# Mutating a minibinder against a BrnT family toxin

The target was a BrnT family toxin from Coriobacteriia.

Target sequence: MRILWDKDKARVNEEKRGVTFEEAAEVLAGSCIAFASNANGEKRFRAVARIRGEYLTVIYADRHGTRRIISARHSSPKERQMYERYNDQRA

Starting binder sequence: MKPEITWEVLLPNGGTITFTAETLKKNSPKAKKVIERKEKNPSVPLSEEEYDVILDVIYDLLQ

Predicted structure:
């Protein structure tokens, strides 16, 4: 799996949201739960995981096995609940 | 003429579960309201709140 991003978008995202795209790539490389839909046109993915105690949400597009990070942020309370509910906690 | 709108959950183990608009509407009045709004105004994207309604329904259905 390849992960790519635009460095100017990464800089703006870090300034605006306090999350680096390097952190976002860790979400995508590890164990996460993702939600995808074509409801808004091009299929977009929303991945949620916990990295070093922080819950992060990463928006990305996938084309031909390459994932391009679009934005990243700290997860909402609902996203955190969904991650915990699904991530082995149900077993 | 457009591709059917779907929602997918990509599981940590690599599995994928797909929900169609029909399935979501059948199982949730809240989801039905959101989906019908989108169908009536397709050029207006789902808001984050609308998207979260669909996500909540999907996760409840996964139980």
């Amino acid at each position: 799996m390849r992960i790519l991003w635009d460095k100017d978008k990464a800089r703006v995202n870090e300034e605006k949201r306090g999350v680096t795209f390097e952190e976002a790539a860790e979400v995508l490389a590890g164990s996460c739960i993702a939600f995808a839909s074509n409801a808004n046109g091009e299929k977009r993915f929303r991945a949620v995981a916990r990295i070093r105690g922080e819950y992060l949400t990463v928006i990305y597009a996938d084309r031909h096995g390459t994932r391009r990070i679009i934005s990243a942020r700290h997860s909402s309370p609902k996203e955190r609940q969904m991650y915990e509910r699904y991530n082995d906690q149900r077993a | 003429m457009k591709p059917e709108i779907t929602w997918e959950v990509l599981l940590p183990n690599g599995g994928t579960i797909t929900f169609t608009a029909e399935t979501l509407k059948k199982n949730s009045p809240k989801a039905k309201k959101v989906i019908e709004r989108k169908e009536k105004n397709p050029s207006v994207p789902l808001s984050e709140e609308e998207y979260d309604v669909i996500l909540d329904v999907i996760y409840d259905l996964l139980q």

All structures and outcomes described here were computed predictions, not measurements.

## 1. L10->A, Y51->A, Q63->W

In the starting binder, the first baseline, strand residue L10 paired backbones with target A34 and packed against it. Y51, in helix 3, lay against target S37 and R46, and terminal Q63 grazed target R85.

After these mutations, the predicted affinity was much lower. The mutant could not be placed reliably on the target. Trimming two large side chains plausibly removed needed packing, but no mutation could be blamed individually.

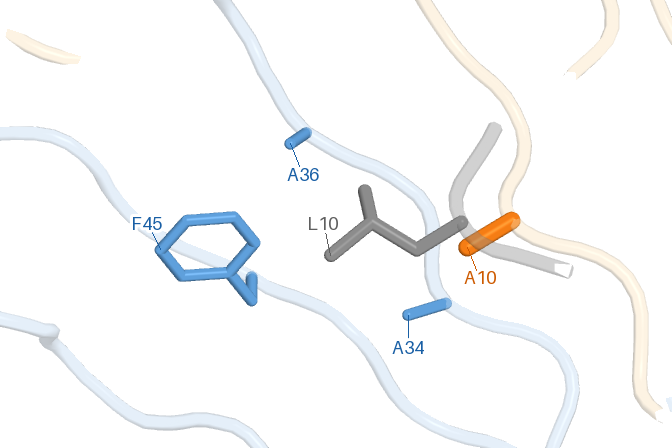
Binder L10->A near target A34, A36 and F45, with the old side chain gray, the new one orange and target residues blue. Throughout, dashed lines are the polar contacts of just the one model drawn; the text goes by what most predictions agree on, which may be fewer bonds.

## 2. T6->E

The binder's T6, in the strand, made backbone hydrogen bonds with target S37 and N38.

The change to glutamate loosened the predicted hold on the target. No dependable binding geometry emerged. Threonine's branched side chain favors extended strands, so glutamate may have supported the pairing less well.

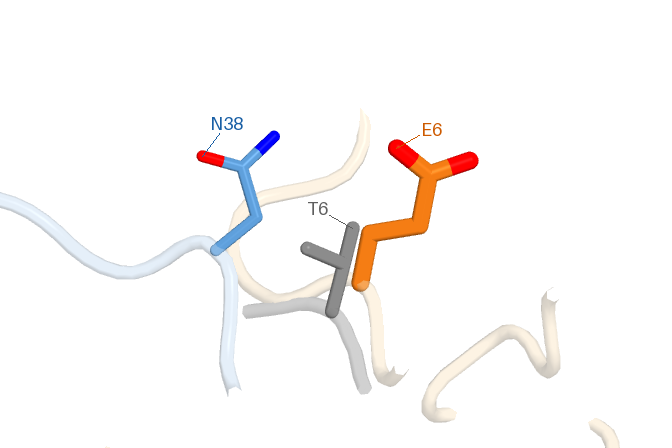
Binder T6->E beside target N38.

## 3. L10->M, Y59->Q, Q63->M

Binder L10 rested on target A34, Y59 in helix 3 leaned on target M82, and Q63 just reached target R85.

When these mutations were modeled, the complex was destabilized. Its arrangement was too uncertain to supply an explanation, although exchanging leucine and an aromatic ring for flexible side chains could have weakened the packing.

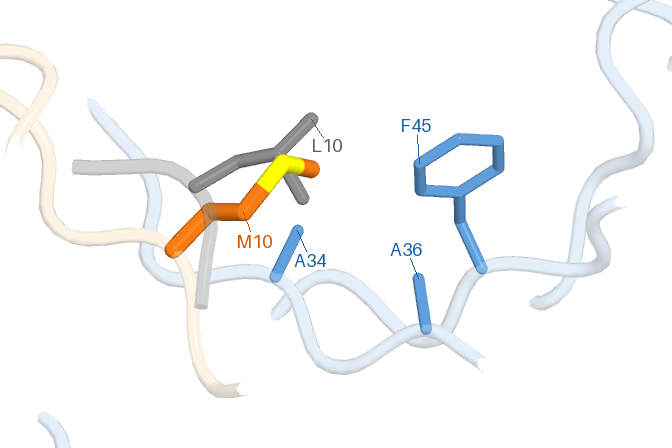
Binder L10->M with target A34, A36 and F45.

## 4. L10->I

This mutant altered only binder L10, which met target A34 through both backbone pairing and packing.

Its predicted affinity rose above the baseline's, and L10->I was carried forward. I10 kept the A34 contacts and also reached target F45, while binder W7 lost its packing on target A39. Isoleucine has leucine's size but branches closer to the backbone, which probably suited both the strand and this hydrophobic patch.

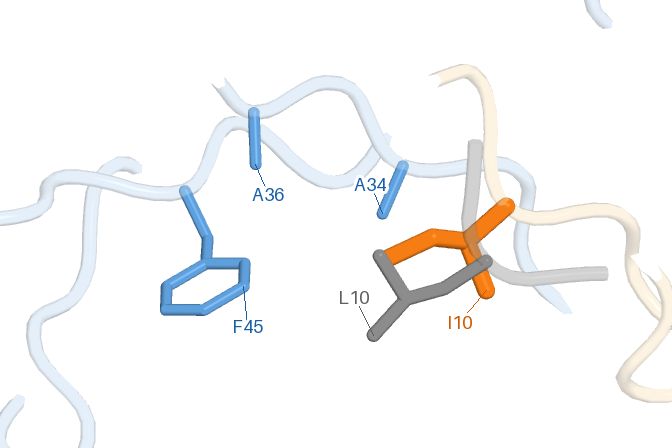
Binder L10->I with target A34, A36 and F45.

## 5. I5->Y, Y51->N, Q63->W

In the new baseline, strand residue I5 sat on target A39, and Q63 brushed target R85. Binder Y51 packed against target F35, R46 and E79, hydrogen bonding to the last.

With these mutations, the binder was expected to bind far less avidly. Y5 still met target A39 and W63 settled on target R85, but N51 only skimmed target N40 and R46. Loss of the tyrosine ring was the likeliest cause, consistent with mutant 1, although both mutants also carried Q63->W.

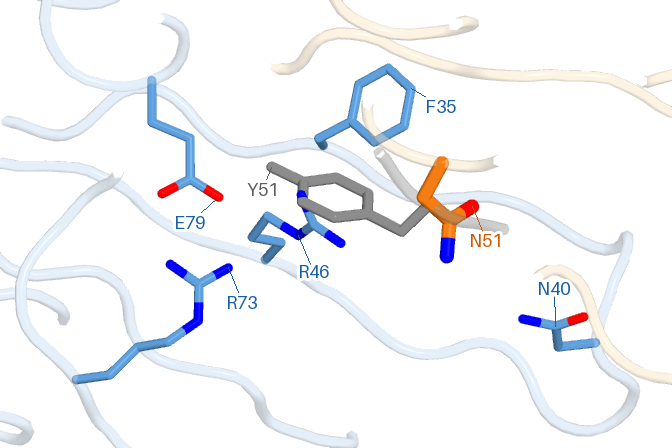
Binder Y51->N among target F35, N40, R46, R73 and E79.

## 6. P3->V, W7->F, K38->W

Binder P3, in the opening loop, had no lasting target contact. Strand residue W7 rested on target S37, and K38, in helix 2, lightly touched target S37 and A39.

Once these mutations were made, predicted recognition improved greatly, and all three entered the baseline. W38 spread across target S37, N38 and A39, F7 stayed on S37, and V3 grazed target A39 and N40. Binder E4 gained backbone pairing with target N40. The broad indole may have covered this stretch better than lysine, and removing proline may have let the pairing extend, but neither effect was isolated.

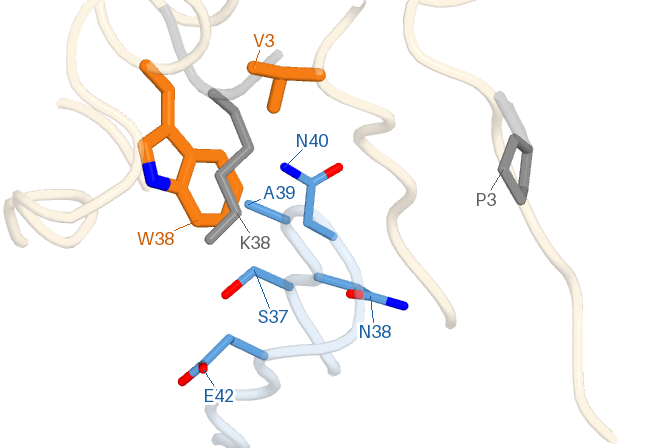
Binder K38->W and P3->V near target S37, N38, A39 and N40.

## 7. E48->D

Binder E48, in helix 3, formed salt bridges with target R46 and R73.

After E48->D, the computed affinity was about the same, and the baseline was kept. The shorter acid bridged only to R73, while binder L46 gained a backbone hydrogen bond with target R46. The salt bridge to R46 thus seemed dispensable.

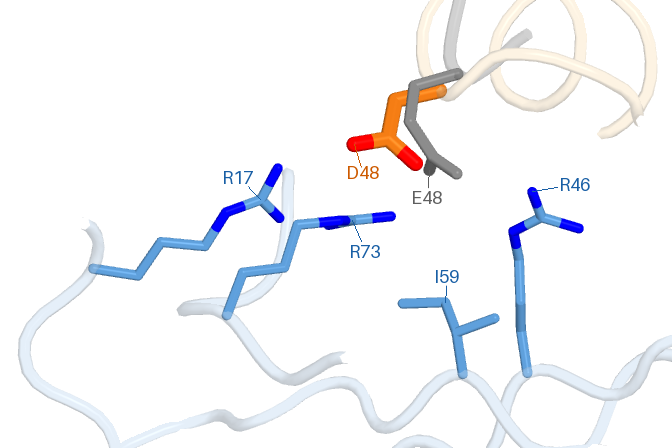
Binder E48->D near target R17, R46 and R73.

## 8. E48->L, D52->K, Y59->F

All three positions lay in the binder's helix 3. E48 bridged to target R46 and R73, and D52 grazed target S76. Y59 packed among target K78, Q81, M82 and R85, hydrogen bonding with R85.

The change left the predicted hold neither appreciably tighter nor looser, and was not retained. L48 lost the salt bridges and K52 remained peripheral. F59 let go of target R85 but kept the other packing, suggesting that the ring mattered more than its hydroxyl, though opposing effects could have canceled.

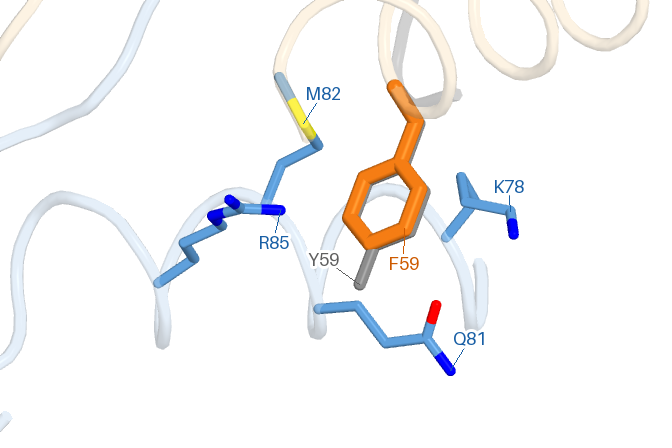
Binder Y59->F with target K78, Q81, M82 and R85.

## 9. K2->T

K2, in the binder's opening loop, made only glancing contact with target N40.

When K2->T was modeled, the complex was essentially unaffected, so lysine stayed. T2 touched N40 just as lightly, and the position probably contributed little.

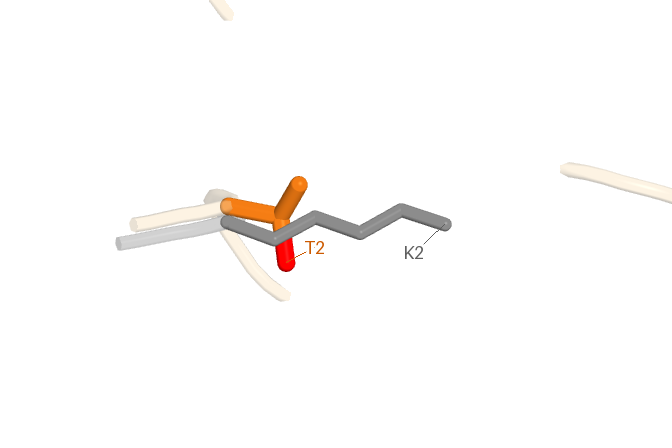
Binder K2->T, with no target residue close enough to be drawn.

## 10. I10->A

Binder I10 paired backbones with target A34 and packed against target A34 and F45.

The alanine mutant's predicted affinity sank far below the baseline's. A10 preserved the backbone hydrogen bonding but lost the packing. Since nothing else was mutated, this argued strongly that the position needed a substantial hydrophobic side chain as well as strand pairing.

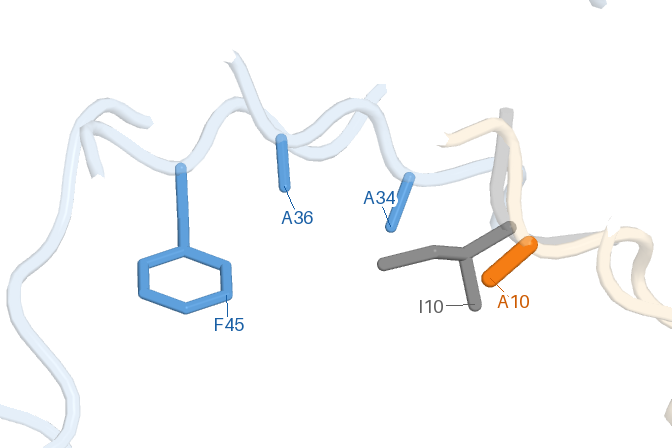
Binder I10->A with target A34, A36 and F45.

## 11. V3->H, F7->H, Q63->E

Binder V3 skimmed target A39 and N40, F7 lay on target S37, and Q63 brushed target R85.

With these mutations, the binder was predicted to bind much less avidly. H3 hydrogen bonded to target N40 and H7 to target S37. However, binder W38 came off target S37 and N38, and E8 lost its salt bridge to target K43. The new polar contacts, which must compete with water, apparently did not repay those losses.

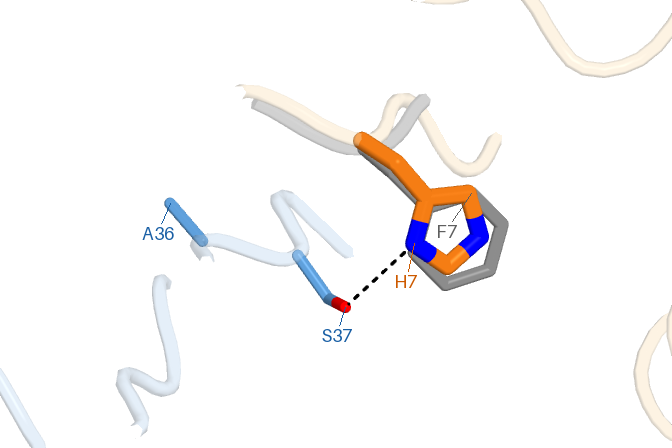
Binder F7->H beside target A36 and S37.

## 12. L11->F, W38->L, I58->M

Binder L11, in the strand, rested on target Y86. W38 covered target S37, N38 and A39, and I58, in helix 3, just reached target M82.

Once these mutations were made, predicted recognition continued almost unaltered, and the baseline stood. F11 added packing on target I33, L38 retained only target A39, and M58 grazed target F35. A gain near one end of the strand may have offset a loss near the other.

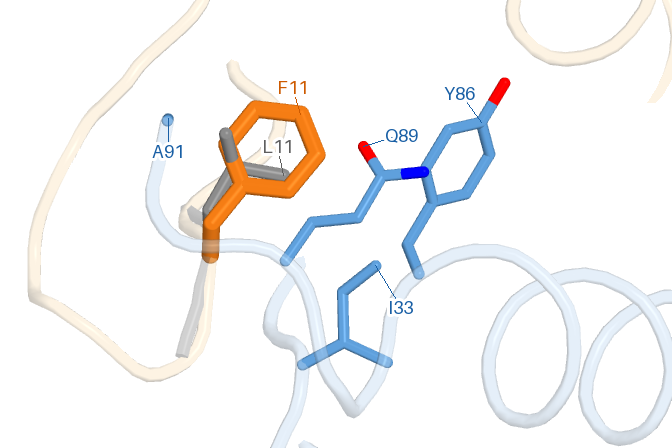
Binder L11->F near target I33 and Y86.

## 13. I10->V, E48->M, L62->Q

Binder I10 packed against target A34 and F45, and E48 bridged to target R46 and R73. L62, late in helix 3, lay on target M82 and Y86.

After these mutations, the modeled affinity was much lower. V10 no longer reached F45, M48 met the arginines without salt bridges, and Q62 lay against target R85 and Y86. Mutant 8 had tolerated losing the charge at 48, so the shorter valine and polar glutamine were the stronger suspects.

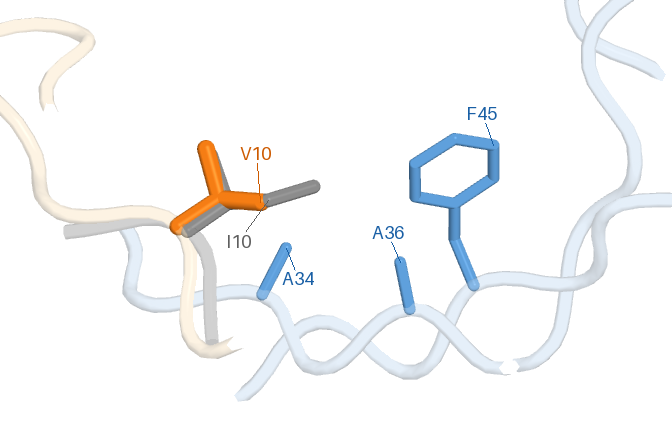
Binder I10->V with target A34, A36 and F45.

## 14. E4->F, I5->N, E8->M

Binder loop residue E4 paired backbones with target N40, and I5 sat on target A39. Strand residue E8 paired with target A36 and formed a salt bridge with target K43.

The change made the predicted hold far looser. F4 lost the N40 pairing, N5 had no persistent contact, and M8 kept only its backbone pairing. Binder T6 also unpaired from target N38. This end of the strand seemed to have peeled away, though the responsible mutation was not identified.

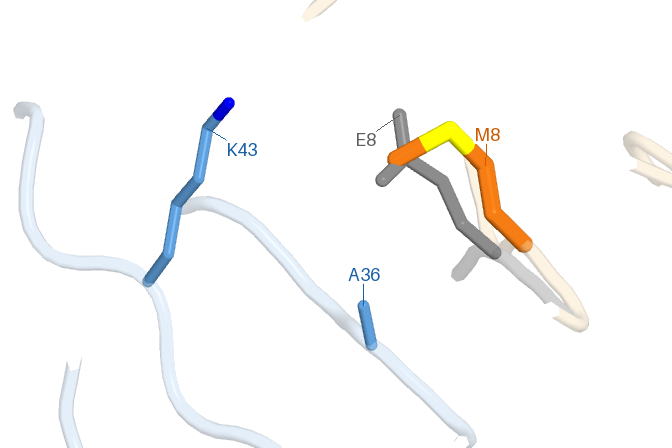
Binder E8->M with target A36 and K43.

## 15. E4->Y

Binder E4 engaged target N40 through backbone hydrogen bonds.

When E4->Y was modeled, the complex was largely unaffected, and glutamate was kept. Y4 made the same bonds, which evidently did not require an acidic side chain. This tolerance of a ring suggested that mutant 14 had suffered mainly from I5->N, E8->M or both.

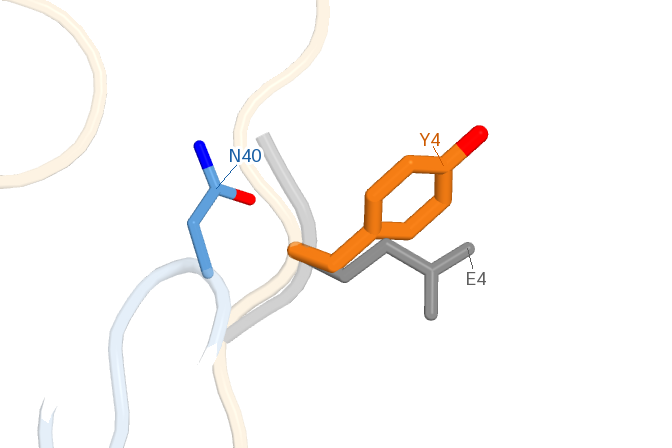
Binder E4->Y beside target N40.

## 16. M1->Q, L11->F, I58->M

The binder's terminal M1 had no stable target contact, L11 leaned on target Y86, and I58 lightly touched target M82.

This mutant's predicted affinity rose above the baseline's, and all three mutations were carried forward. F11 spanned target I33 and Y86, M58 grazed target F35, and Q1 stayed free. Binder Y59 also gained packing on target Y86 while losing it on target K78. Mutant 12 had shared L11->F and I58->M, so keeping W38 plausibly let their benefit show, although a role for M1->Q was not excluded.

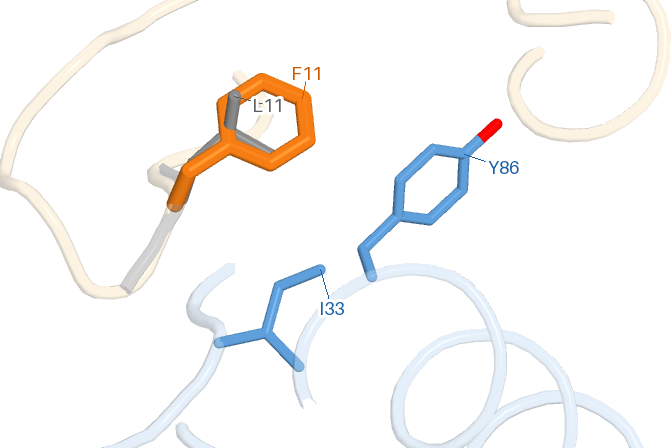
Binder L11->F with target I33 and Y86.

## 17. I5->E, F7->I, L62->H

Binder I5, F7 and L62 rested on target A39, S37 and Y86, respectively.

With these mutations, the binder was expected to bind far less avidly. Each replacement kept its partner, so the direct contacts did not explain the drop. Elsewhere, binder E4 unpaired from target N40 and V9 left target I33, hinting that the more polar or smaller side chains had unsettled the strand.

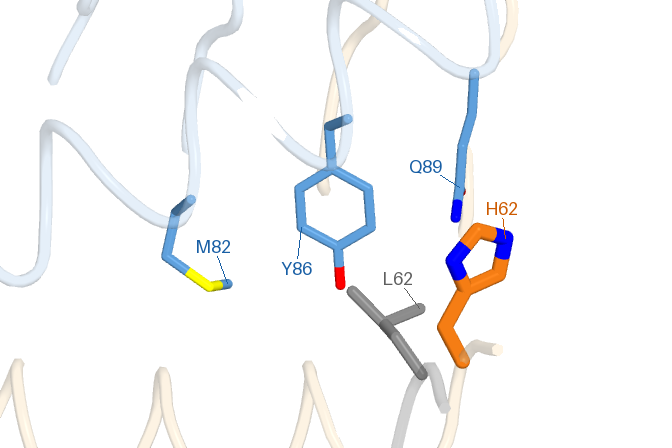
Binder L62->H near target M82, Y86 and Q89.

## 18. I5->F, P12->I, L62->Y

Binder I5 met target A39, and L62 met target Y86. P12, in the loop after the strand, packed against target C32 and N87.

Once these mutations were made, predicted recognition deteriorated sharply. F5 and Y62 kept their partners, and I12 added target S31 and I33. Yet binder E4 and T6 lost their backbone pairing with target N40 and N38. The bulkier side chains may have gained contacts at the expense of strand alignment.

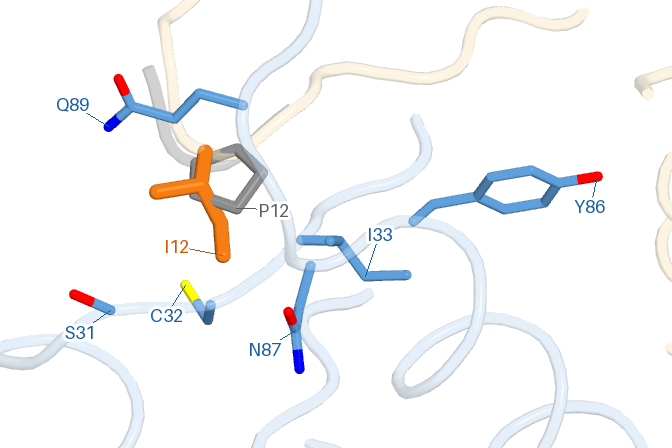
Binder P12->I among target S31, C32, I33 and N87.

## What this target wanted from a binder

The best design overall was mutant 16, predicted to bind far better than the start. It carried M1->Q, P3->V, W7->F, L10->I, L11->F, K38->W and I58->M.

Final binder sequence: QKVEITFEVIFPNGGTITFTAETLKKNSPKAKKVIERWEKNPSVPLSEEEYDVILDVMYDLLQ

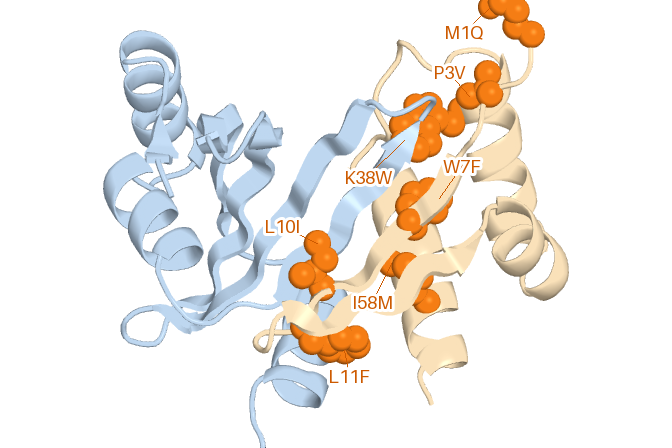
The final complex, with the target pale blue, the binder pale orange and side chains that differ from the start as orange spheres.

The predictions favored an extended binder segment whose positions 4, 6, 8 and 10 paired backbones with target N40, N38, A36 and A34. The clearest side-chain preferences were isoleucine at 10, reaching target F45, and threonine over glutamate at 6. Combined mutations gave less direct support for tryptophan at 38 over target S37 to A39, and for phenylalanine at 11 against target I33 and Y86. They also supported keeping binder I5, F7 and E8, the last opposite target K43.

Along binder helix 3, the models appeared to favor aromatic rings at 51 and 59 and leucine at 62. Binder L55 packed against target F35, and D56 bridged to target K78, but neither was tested. Binder positions 2, 4 and 48 tolerated their single substitutions.

The predictions argued against shrinking binder position 10 and, more tentatively, against removing the ring at 51 or placing polar residues at 5, 7 or 62. They also disfavored mutants that gained side-chain contacts while giving up backbone pairing with the target.